Client: What is the target, and which part of it are we looking at?

Consultant: It is Integrator complex subunit 15 (IntS15) from Drosophila melanogaster. The modelled site is a mostly helical surface with adjoining loops, mixing hydrophobic, polar and charged side chains.

Client: Here is the target sequence: MSMSIDSNKLLLRKGDMKLDNYPTCAVEALTRLETLIASRNKQNMVMQIISEFIFLERTPKDGDVRKSQALPISQMNLFQEFQLIIALIEYFSRPGRDATRNAIFLSLFGSHLTPQRSKLLSRLISTAVSGSVAPLLSSAGTWMQQVGCKTPLSLEVAQNIVSDFISYSRKTPEQLKQLPMVGPHFAANFMVAVADLYLNEQRSPTLNPPPDALLDTITEWMMENPTLCQASQQPLVLPAGAIAMPFTTPLAGLLRWVVLAPLVSNRSAYSNLHLSLLRALQQLVSSGESTALPSQDLMQIVKSLQSYCARLAESKTDPQADAAYQKCMERFAQAVQIALSSNCITNQIQLLCLLESLPPHKLMKIVIEAHKK

And here is the starting binder, a nanobody: EVQLVESGGGLVQAGGSLRLFCAASGFTFSDYAMAWLRQAPGKRREWVALISEGGSTYYADSVKDRFTISRDNAKNTVSLQMNSLKPEDTAIYFCAKDYRDYFSKLDYWGQGTQVTVSS

Folding the sequences together gives this model.
Amino acid sequence: MSMSIDSNKLLLRKGDMKLDNYPTCAVEALTRLETLIASRNKQNMVMQIISEFIFLERTPKDGDVRKSQALPISQMNLFQEFQLIIALIEYFSRPGRDATRNAIFLSLFGSHLTPQRSKLLSRLISTAVSGSVAPLLSSAGTWMQQVGCKTPLSLEVAQNIVSDFISYSRKTPEQLKQLPMVGPHFAANFMVAVADLYLNEQRSPTLNPPPDALLDTITEWMMENPTLCQASQQPLVLPAGAIAMPFTTPLAGLLRWVVLAPLVSNRSAYSNLHLSLLRALQQLVSSGESTALPSQDLMQIVKSLQSYCARLAESKTDPQADAAYQKCMERFAQAVQIALSSNCITNQIQLLCLLESLPPHKLMKIVIEAHKK
Amino acid sequence: EVQLVESGGGLVQAGGSLRLFCAASGFTFSDYAMAWLRQAPGKRREWVALISEGGSTYYADSVKDRFTISRDNAKNTVSLQMNSLKPEDTAIYFCAKDYRDYFSKLDYWGQGTQVTVSS
């Protein structure tokens, strides 16, 4: 009854903000969003304020873009991008009120980002890693869980971190090494994303290993932080009535790395990572988290091994005599045995049937037979 | 490894000019925006000038129209031409690989180059 009148009054008050005082108008907009974000009937106003005063975008209207193009048009220059990054670091570094900050972060960087907003997000997160900005990294962790760790946007953020801290650095910076301590939820979600980028035939036609420094960093994280994969098991801090997306875990993706690595690498770091993963799996007894090793992810490992064995058959090589295949299967059998004993696998009957399709391996055969009934 | 080496500083009288240089290595220089920062005695580090990958330039209000940032992607260098220098420009000047380095601990900073402007 009176809600449409209140919406019109808020539109009029939006007109009081001054665009020519950038980044001041962005800071003022963030403050105004604190009162608006809890109201579901003001979502269009929130989106307009974010687009117009924070990201300096124009909505498609008369004559600027065709009607079929729904995305806002960015008008930010590099200096305004710099000013915005500073303003966002300062805003998200404030203590307290995590639910409101997380809701604002999700409103800024939610599902349908323009290319410019996704670039800003990647630069913001890399800046927060470099500055060890724990409150911002906590919001980024919540964001990554809510939008999904394997979405193109999350993968872009993960690739940017690898580029900034691994590819362009002589040594792994201390800030990246300390990330599990400063932002454990974000570090865990980063591991889910980065595990998906390497040794994954769904992402690349060849099995490309991770950069050596990245592998070493992830291995050290897992060795030194045994509960890291569970860092986000608590409900996310969100406004009342919001539904937190379920915790995801890097265990399945990292297991794919260690199982498939013998096909492309002999680095000893994979043995250390494998041991850390086995210990993490043993600690999941009675956790109730059936998504720790989704059978779908494990079946993708089987498919990669099947593909490798098909290539061995074309070259008339016996898989049971192939040292790389045997090492893959030894690591896989060890992990599957622990995961089955810990009840960490969903739909294990389908997985066991697929495992039987692989060329025989002694330990895997024992594991399959122990769990068939 | 990322290395940034600043040079060209010195002592100059007010109203004078200096040109600073930054030699960069260890990364794909043309892919990154470059910046000059400065830190005066007893003050926090502040941003001075920025040049984008494509050559667009931006300046702090305190130096606008007096300083000019430029880059040479063939030589991996950034320079800062400083004209009409004032005593308040006295600082150690640092080259930075991206505006993100403004917030980092000084892992990528060189020793900087001292600029002293006498009245």

Consultant: Numbering runs sequentially along each chain, not by an antibody scheme. Every structure and binding effect here comes from calculation, not experiment. The starting nanobody has no reliable placement on the target.

Client: What happens with G26W in CDR1 and D107F in CDR3?

Consultant: Predicted binding stays just as poor. Aromatic rings replace a flexible glycine and an acidic side chain, but the nanobody still finds no dependable pose, so there are no contacts to interpret. The start remains the parent sequence, on which the next variant is built.

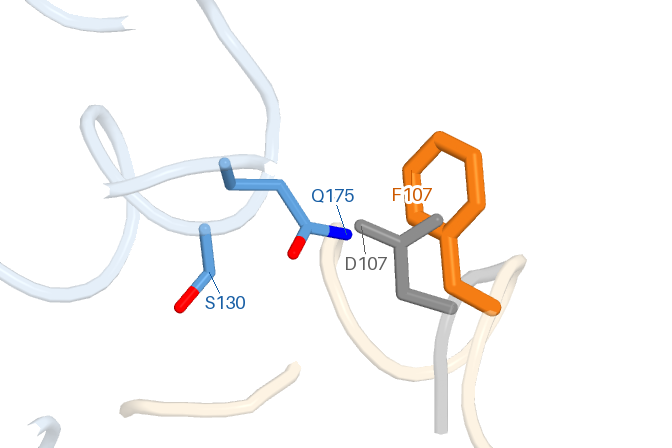
D107F near target Ser130 and Gln175, with the old binder laid onto the new pose, the old side chain gray, the new one orange and target residues blue. The close-ups each come from a single predicted structure, whose polar contacts are dashed; the text counts only contacts that most of the models share.

Client: And Y58N in CDR2, with D107F and Y108W in CDR3?

Consultant: This variant is equally weak by the score. CDR2 loses a ring and CDR3 gains aromatic surface, yet the placement remains uncertain. None of these mutations is kept.

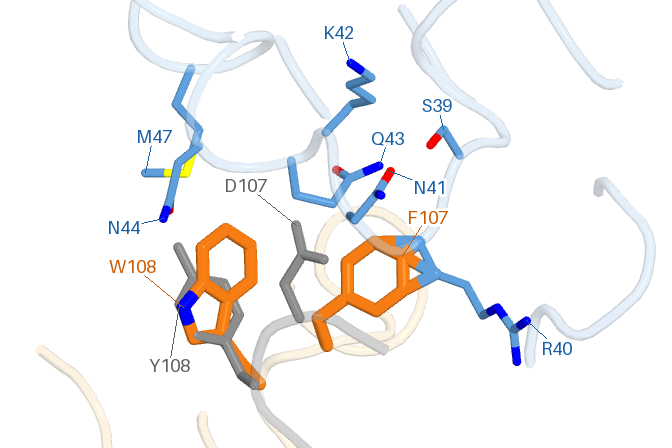
D107F and Y108W with target Ser39 through Asn44 and Met47, the old binder overlaid on the new pose.

Client: What about D61K in the framework, with R100M and S104R in CDR3?

Consultant: That brings a large predicted gain and becomes the parent sequence. A defined pose emerges: binder Met100 lies against target Arg123, while binder Arg104 forms a salt bridge with target Asp164 and rests on Tyr168. Binder Lys61 makes no lasting contact. Plausibly, methionine removes repulsion between two arginines while the new arginine finds a complementary charge, but the three mutations arrive together, so none earns individual credit.

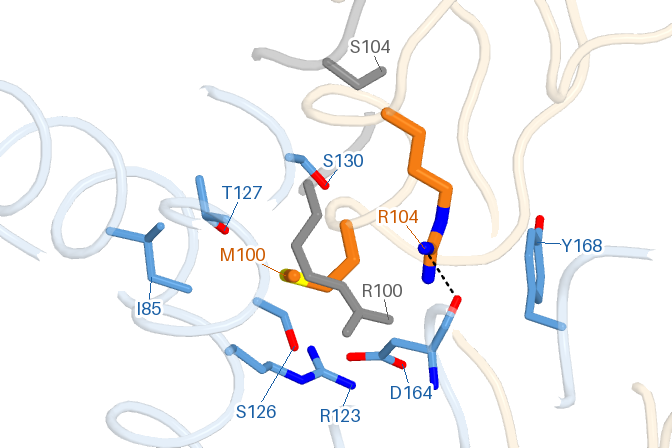
R100M and S104R with target residues including Arg123, Asp164 and Tyr168.

Client: How do K105L and Y108S, both in CDR3, fare?

Consultant: Predicted affinity is probably lower, so the parent sequence stays. Binder Lys105 leans on target Gln175, and binder Tyr108 on the target's loop residues Ser169 and Pro173. Neither replacement holds a contact, and binder Val2 also leaves target Tyr168. Reduced packing could be responsible.

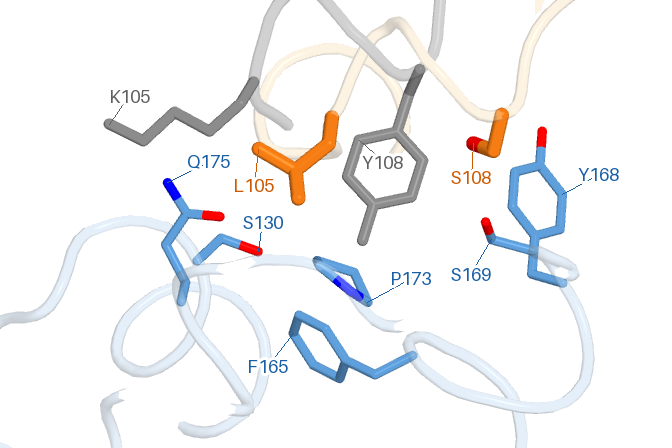
K105L and Y108S beside target Tyr168, Ser169, Pro173 and Gln175.

Client: What do Y32N in CDR1 and S52D in CDR2 do?

Consultant: They are predicted to boost binding slightly, and both carry forward. Binder position 32 has no stable contact either way. Binder Ser52 only grazes target Leu78, whereas the longer Asp52 sits against it. Aspartate is no natural partner for leucine, so this contact explains little.

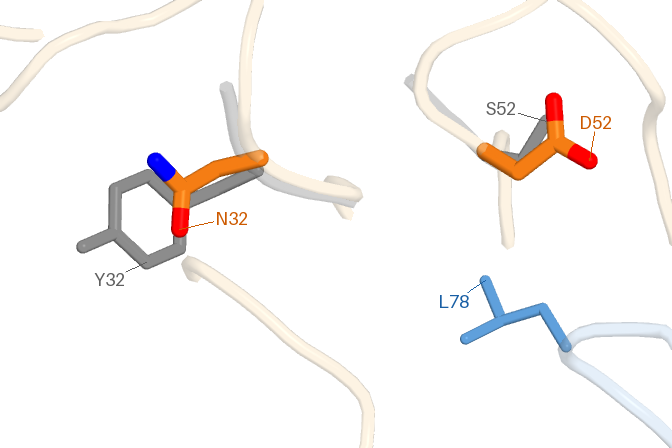
S52D and Y32N, shown with target Leu78.

Client: Suppose we take N32Y and D52S, with Y99F in CDR3?

Consultant: The result is a large predicted loss, and the variant is dropped. Binder Tyr99 nestles among target Leu78, Glu81, Phe82, Ile85 and Arg123, hydrogen bonding to Glu81 and Arg123. Phe99 lacks the hydroxyl, loses both bonds and retains only the last three neighbors. The pose shifts: binder Tyr58 reaches target Leu78, but binder Phe103 leaves target Ile85 and binder Arg104 loses its salt bridge. The restored Tyr32 and Ser52 merely brush the target.

Those two reversions only undo a slight gain, which points to Y99F as the main cause. The hydroxyl seems to hold the ring, and with it CDR3, in position.

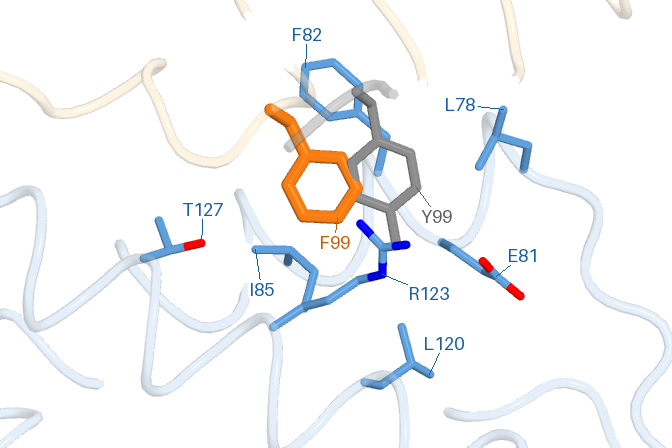
Y99F among target Leu78, Glu81, Phe82, Ile85 and Arg123.

Client: What about K105W with Y108S?

Consultant: It is slightly inferior by the score and is not kept. Binder Trp105 still meets target Gln175, but binder Ser108 only skims target Tyr168, where tyrosine covers Tyr168, Ser169 and Pro173. Binder Glu1 gains contact with target Arg170, while binder Asp52 slips off target Leu78. Either mutation could account for the difference.

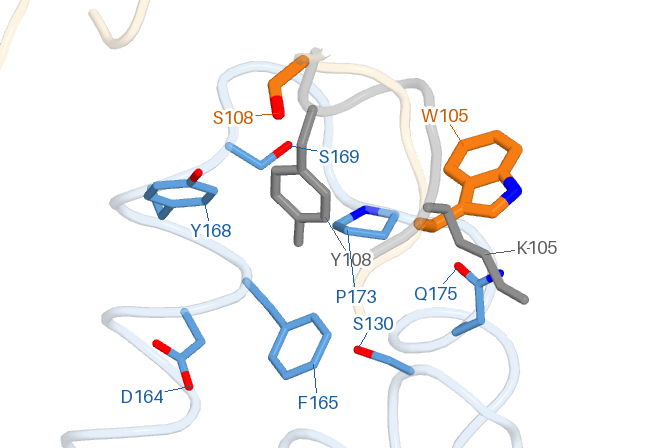
K105W and Y108S near target Tyr168, Ser169, Pro173 and Gln175.

Client: And D52S and S56Y in CDR2, together with K105A?

Consultant: Predicted affinity is about the same, and the parent sequence stands. The shorter binder Ser52 and Ala105 hardly reach target Leu78 and Gln175, respectively, and binder position 56 stays unengaged. Meanwhile, binder Glu1 meets target Arg170, and binder Arg104 hydrogen bonds to the backbone of target Asp164. The weakened contacts may be minor, or offset by these.

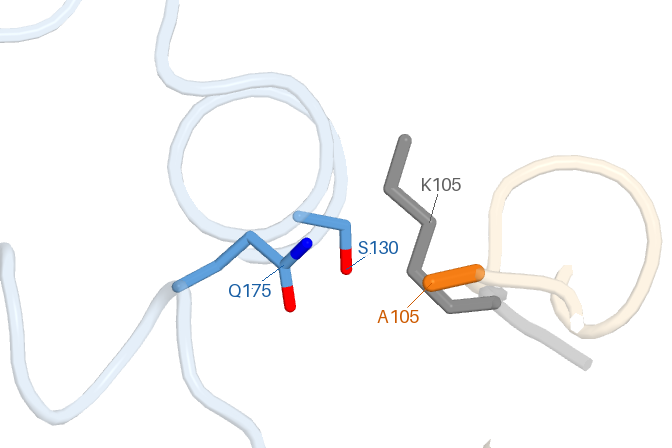
K105A with target Ser130 and Gln175.

Client: What does Y108S do alone?

Consultant: It is essentially neutral by the score, so tyrosine stays. The ring's packing against target Tyr168, Ser169 and Pro173 gives way to contacts with target Arg170 and Lys171, including a hydrogen bond to the Arg170 backbone. Binder Glu1, Val2 and Leu4 also gain contacts with that loop, which apparently accepts more than one arrangement. This mutation alone therefore seems insufficient to explain the earlier paired results.

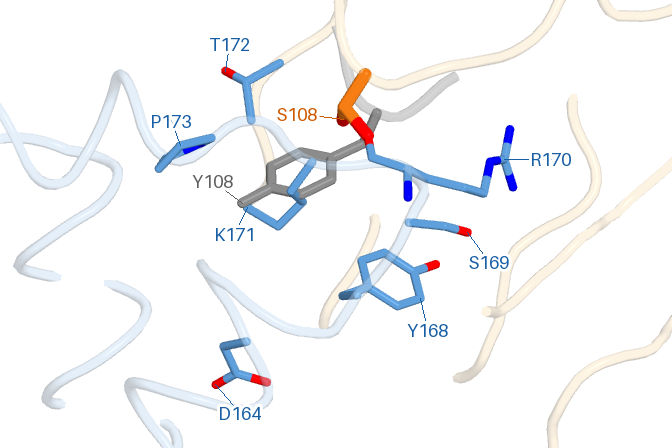
Y108S beside target Tyr168 through Pro173.

Client: How about D31S in CDR1 with K105S?

Consultant: Predicted affinity is slightly higher, making this the parent sequence. Binder position 31 has no consistent contact before or after, and binder Ser105 gives up target Gln175. The additions lie elsewhere: binder Glu1 touches target Arg170, binder Val2 makes a backbone-to-backbone hydrogen bond with target Tyr168, and binder Arg104 bonds to the backbone of target Asp164. Smaller side chains may let neighboring segments settle, though neither mutation is isolated.

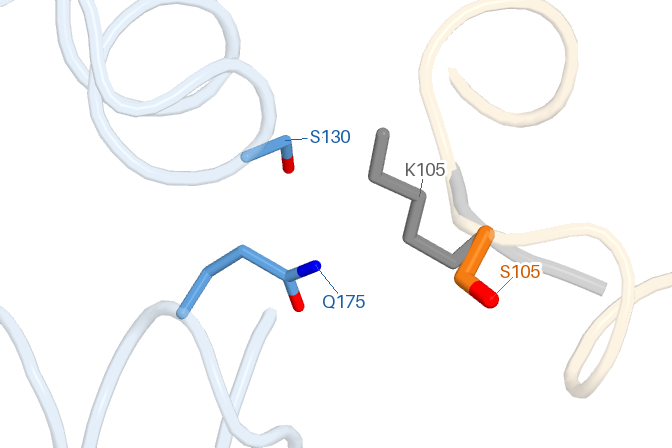
K105S near target Ser130 and Gln175.

Client: What follows from D52S, S56H and S105K?

Consultant: There is no appreciable predicted change, and none is adopted. Binder Lys105 recovers target Gln175, binder Ser52 largely withdraws from target Leu78, and binder His56 finds no partner, like the serine before it. Binder Tyr108 also loses target Ser169. These look like exchanges among minor contacts.

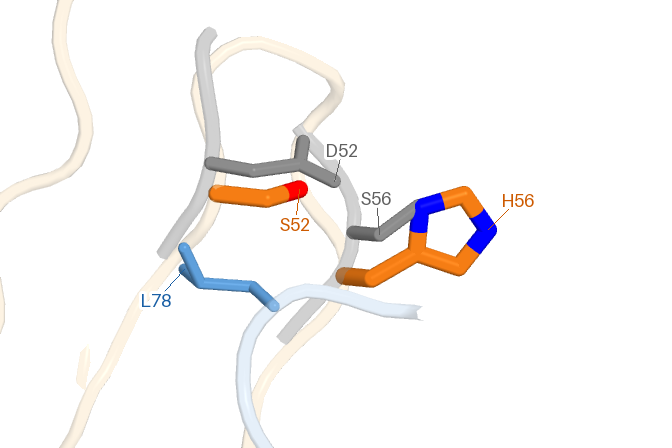
D52S and S56H, shown with target Leu78.

Client: And S56Y paired with Y108S?

Consultant: The variant is about level by the score, leaving the parent sequence in place. Binder Tyr56 again has no firm contact, and this time neither does binder Ser108. Losing the ring's hold on target Tyr168, Ser169 and Pro173 without replacement suggests that this packing is dispensable.

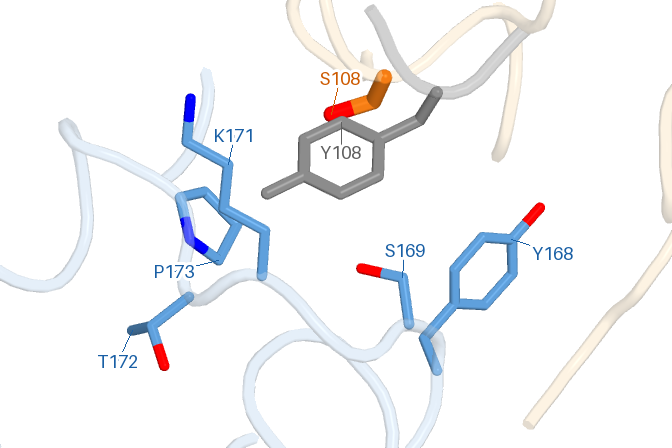
Y108S with target Tyr168, Ser169, Lys171 and Pro173.

Client: What is the effect of F103W in CDR3?

Consultant: It is predicted to diminish binding, so phenylalanine stays. Both rings contact target Phe82, Ile85, Ile86 and Thr127, a largely hydrophobic helical patch. Nearby, binder Asp101 and Arg104 gain packing against target Tyr168 and Asp164, respectively, and binder Tyr108 trades target Tyr168 for Lys171. These contacts do not explain the loss; perhaps the bulkier indole fits less comfortably.

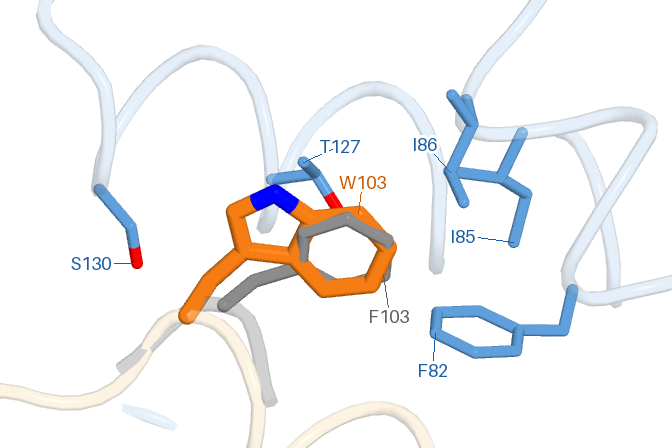
F103W among target Phe82, Ile85, Ile86 and Thr127.

Client: What about D98I and Y102M, both in CDR3?

Consultant: Predicted affinity is far lower, and neither is kept. In the parent sequence, binder Asp98 forms a salt bridge with target Arg123, and binder Tyr102 rests against target Phe82. With the charge and the ring both gone, the nanobody no longer has a trustworthy pose. At least one of those residues seems essential, but the pair cannot tell us which.

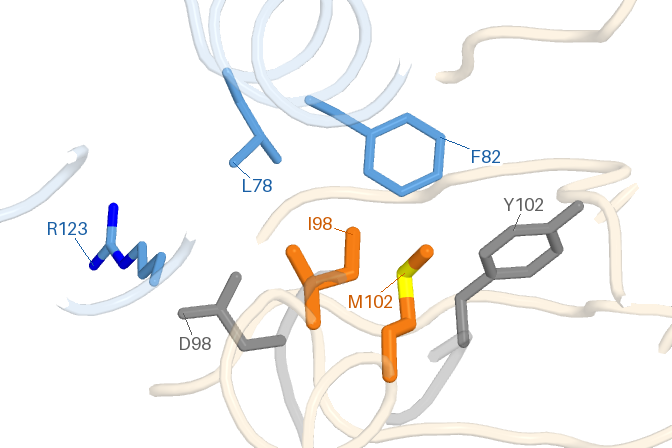
D98I and Y102M with target Leu78, Phe82 and Arg123.

Client: Which design is best overall?

Consultant: The one carrying D31S, Y32N, S52D, D61K, R100M, S104R and K105S. It is far superior to the start by the score, with a confidently predicted interface.

Its sequence is: EVQLVESGGGLVQAGGSLRLFCAASGFTFSSNAMAWLRQAPGKRREWVALIDEGGSTYYAKSVKDRFTISRDNAKNTVSLQMNSLKPEDTAIYFCAKDYMDYFRSLDYWGQGTQVTVSS

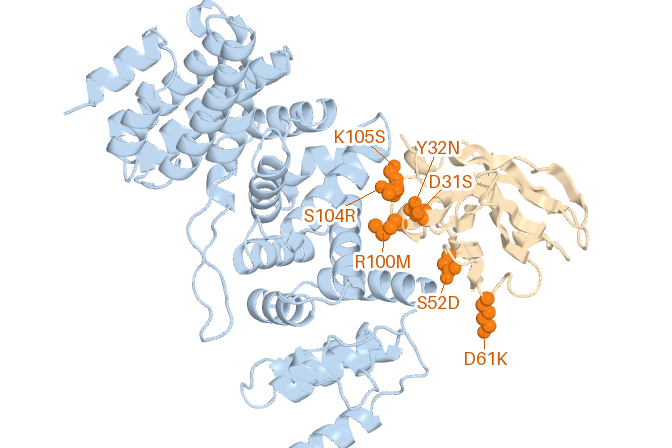
The whole final complex, with the target pale blue, the binder pale orange and side chains that differ from the start as orange spheres.

Client: So what does this target want from a binder?

Consultant: The predictions favor a CDR3 that combines well-fitted rings with matched charges. The clearest evidence is for binder Tyr99, whose hydroxyl suits target Glu81 and Arg123, and binder Phe103 on the hydrophobic patch. Grouped mutations support keeping binder Asp98 and the uncharged Met100 beside target Arg123, binder Tyr102 on target Phe82, and binder Arg104 opposite target Asp164. Binder Ala33, Trp47, Leu50 and Tyr58 cover the area around target Leu78 and Phe79, though their individual worth is untested.

Binder positions 52, 56 and 108 appear tolerant, and position 105 accepts lysine or a small residue. The predictions argue against removing the hydroxyl at 99, enlarging 103 to tryptophan, or giving up the acid at 98 and the ring at 102 together.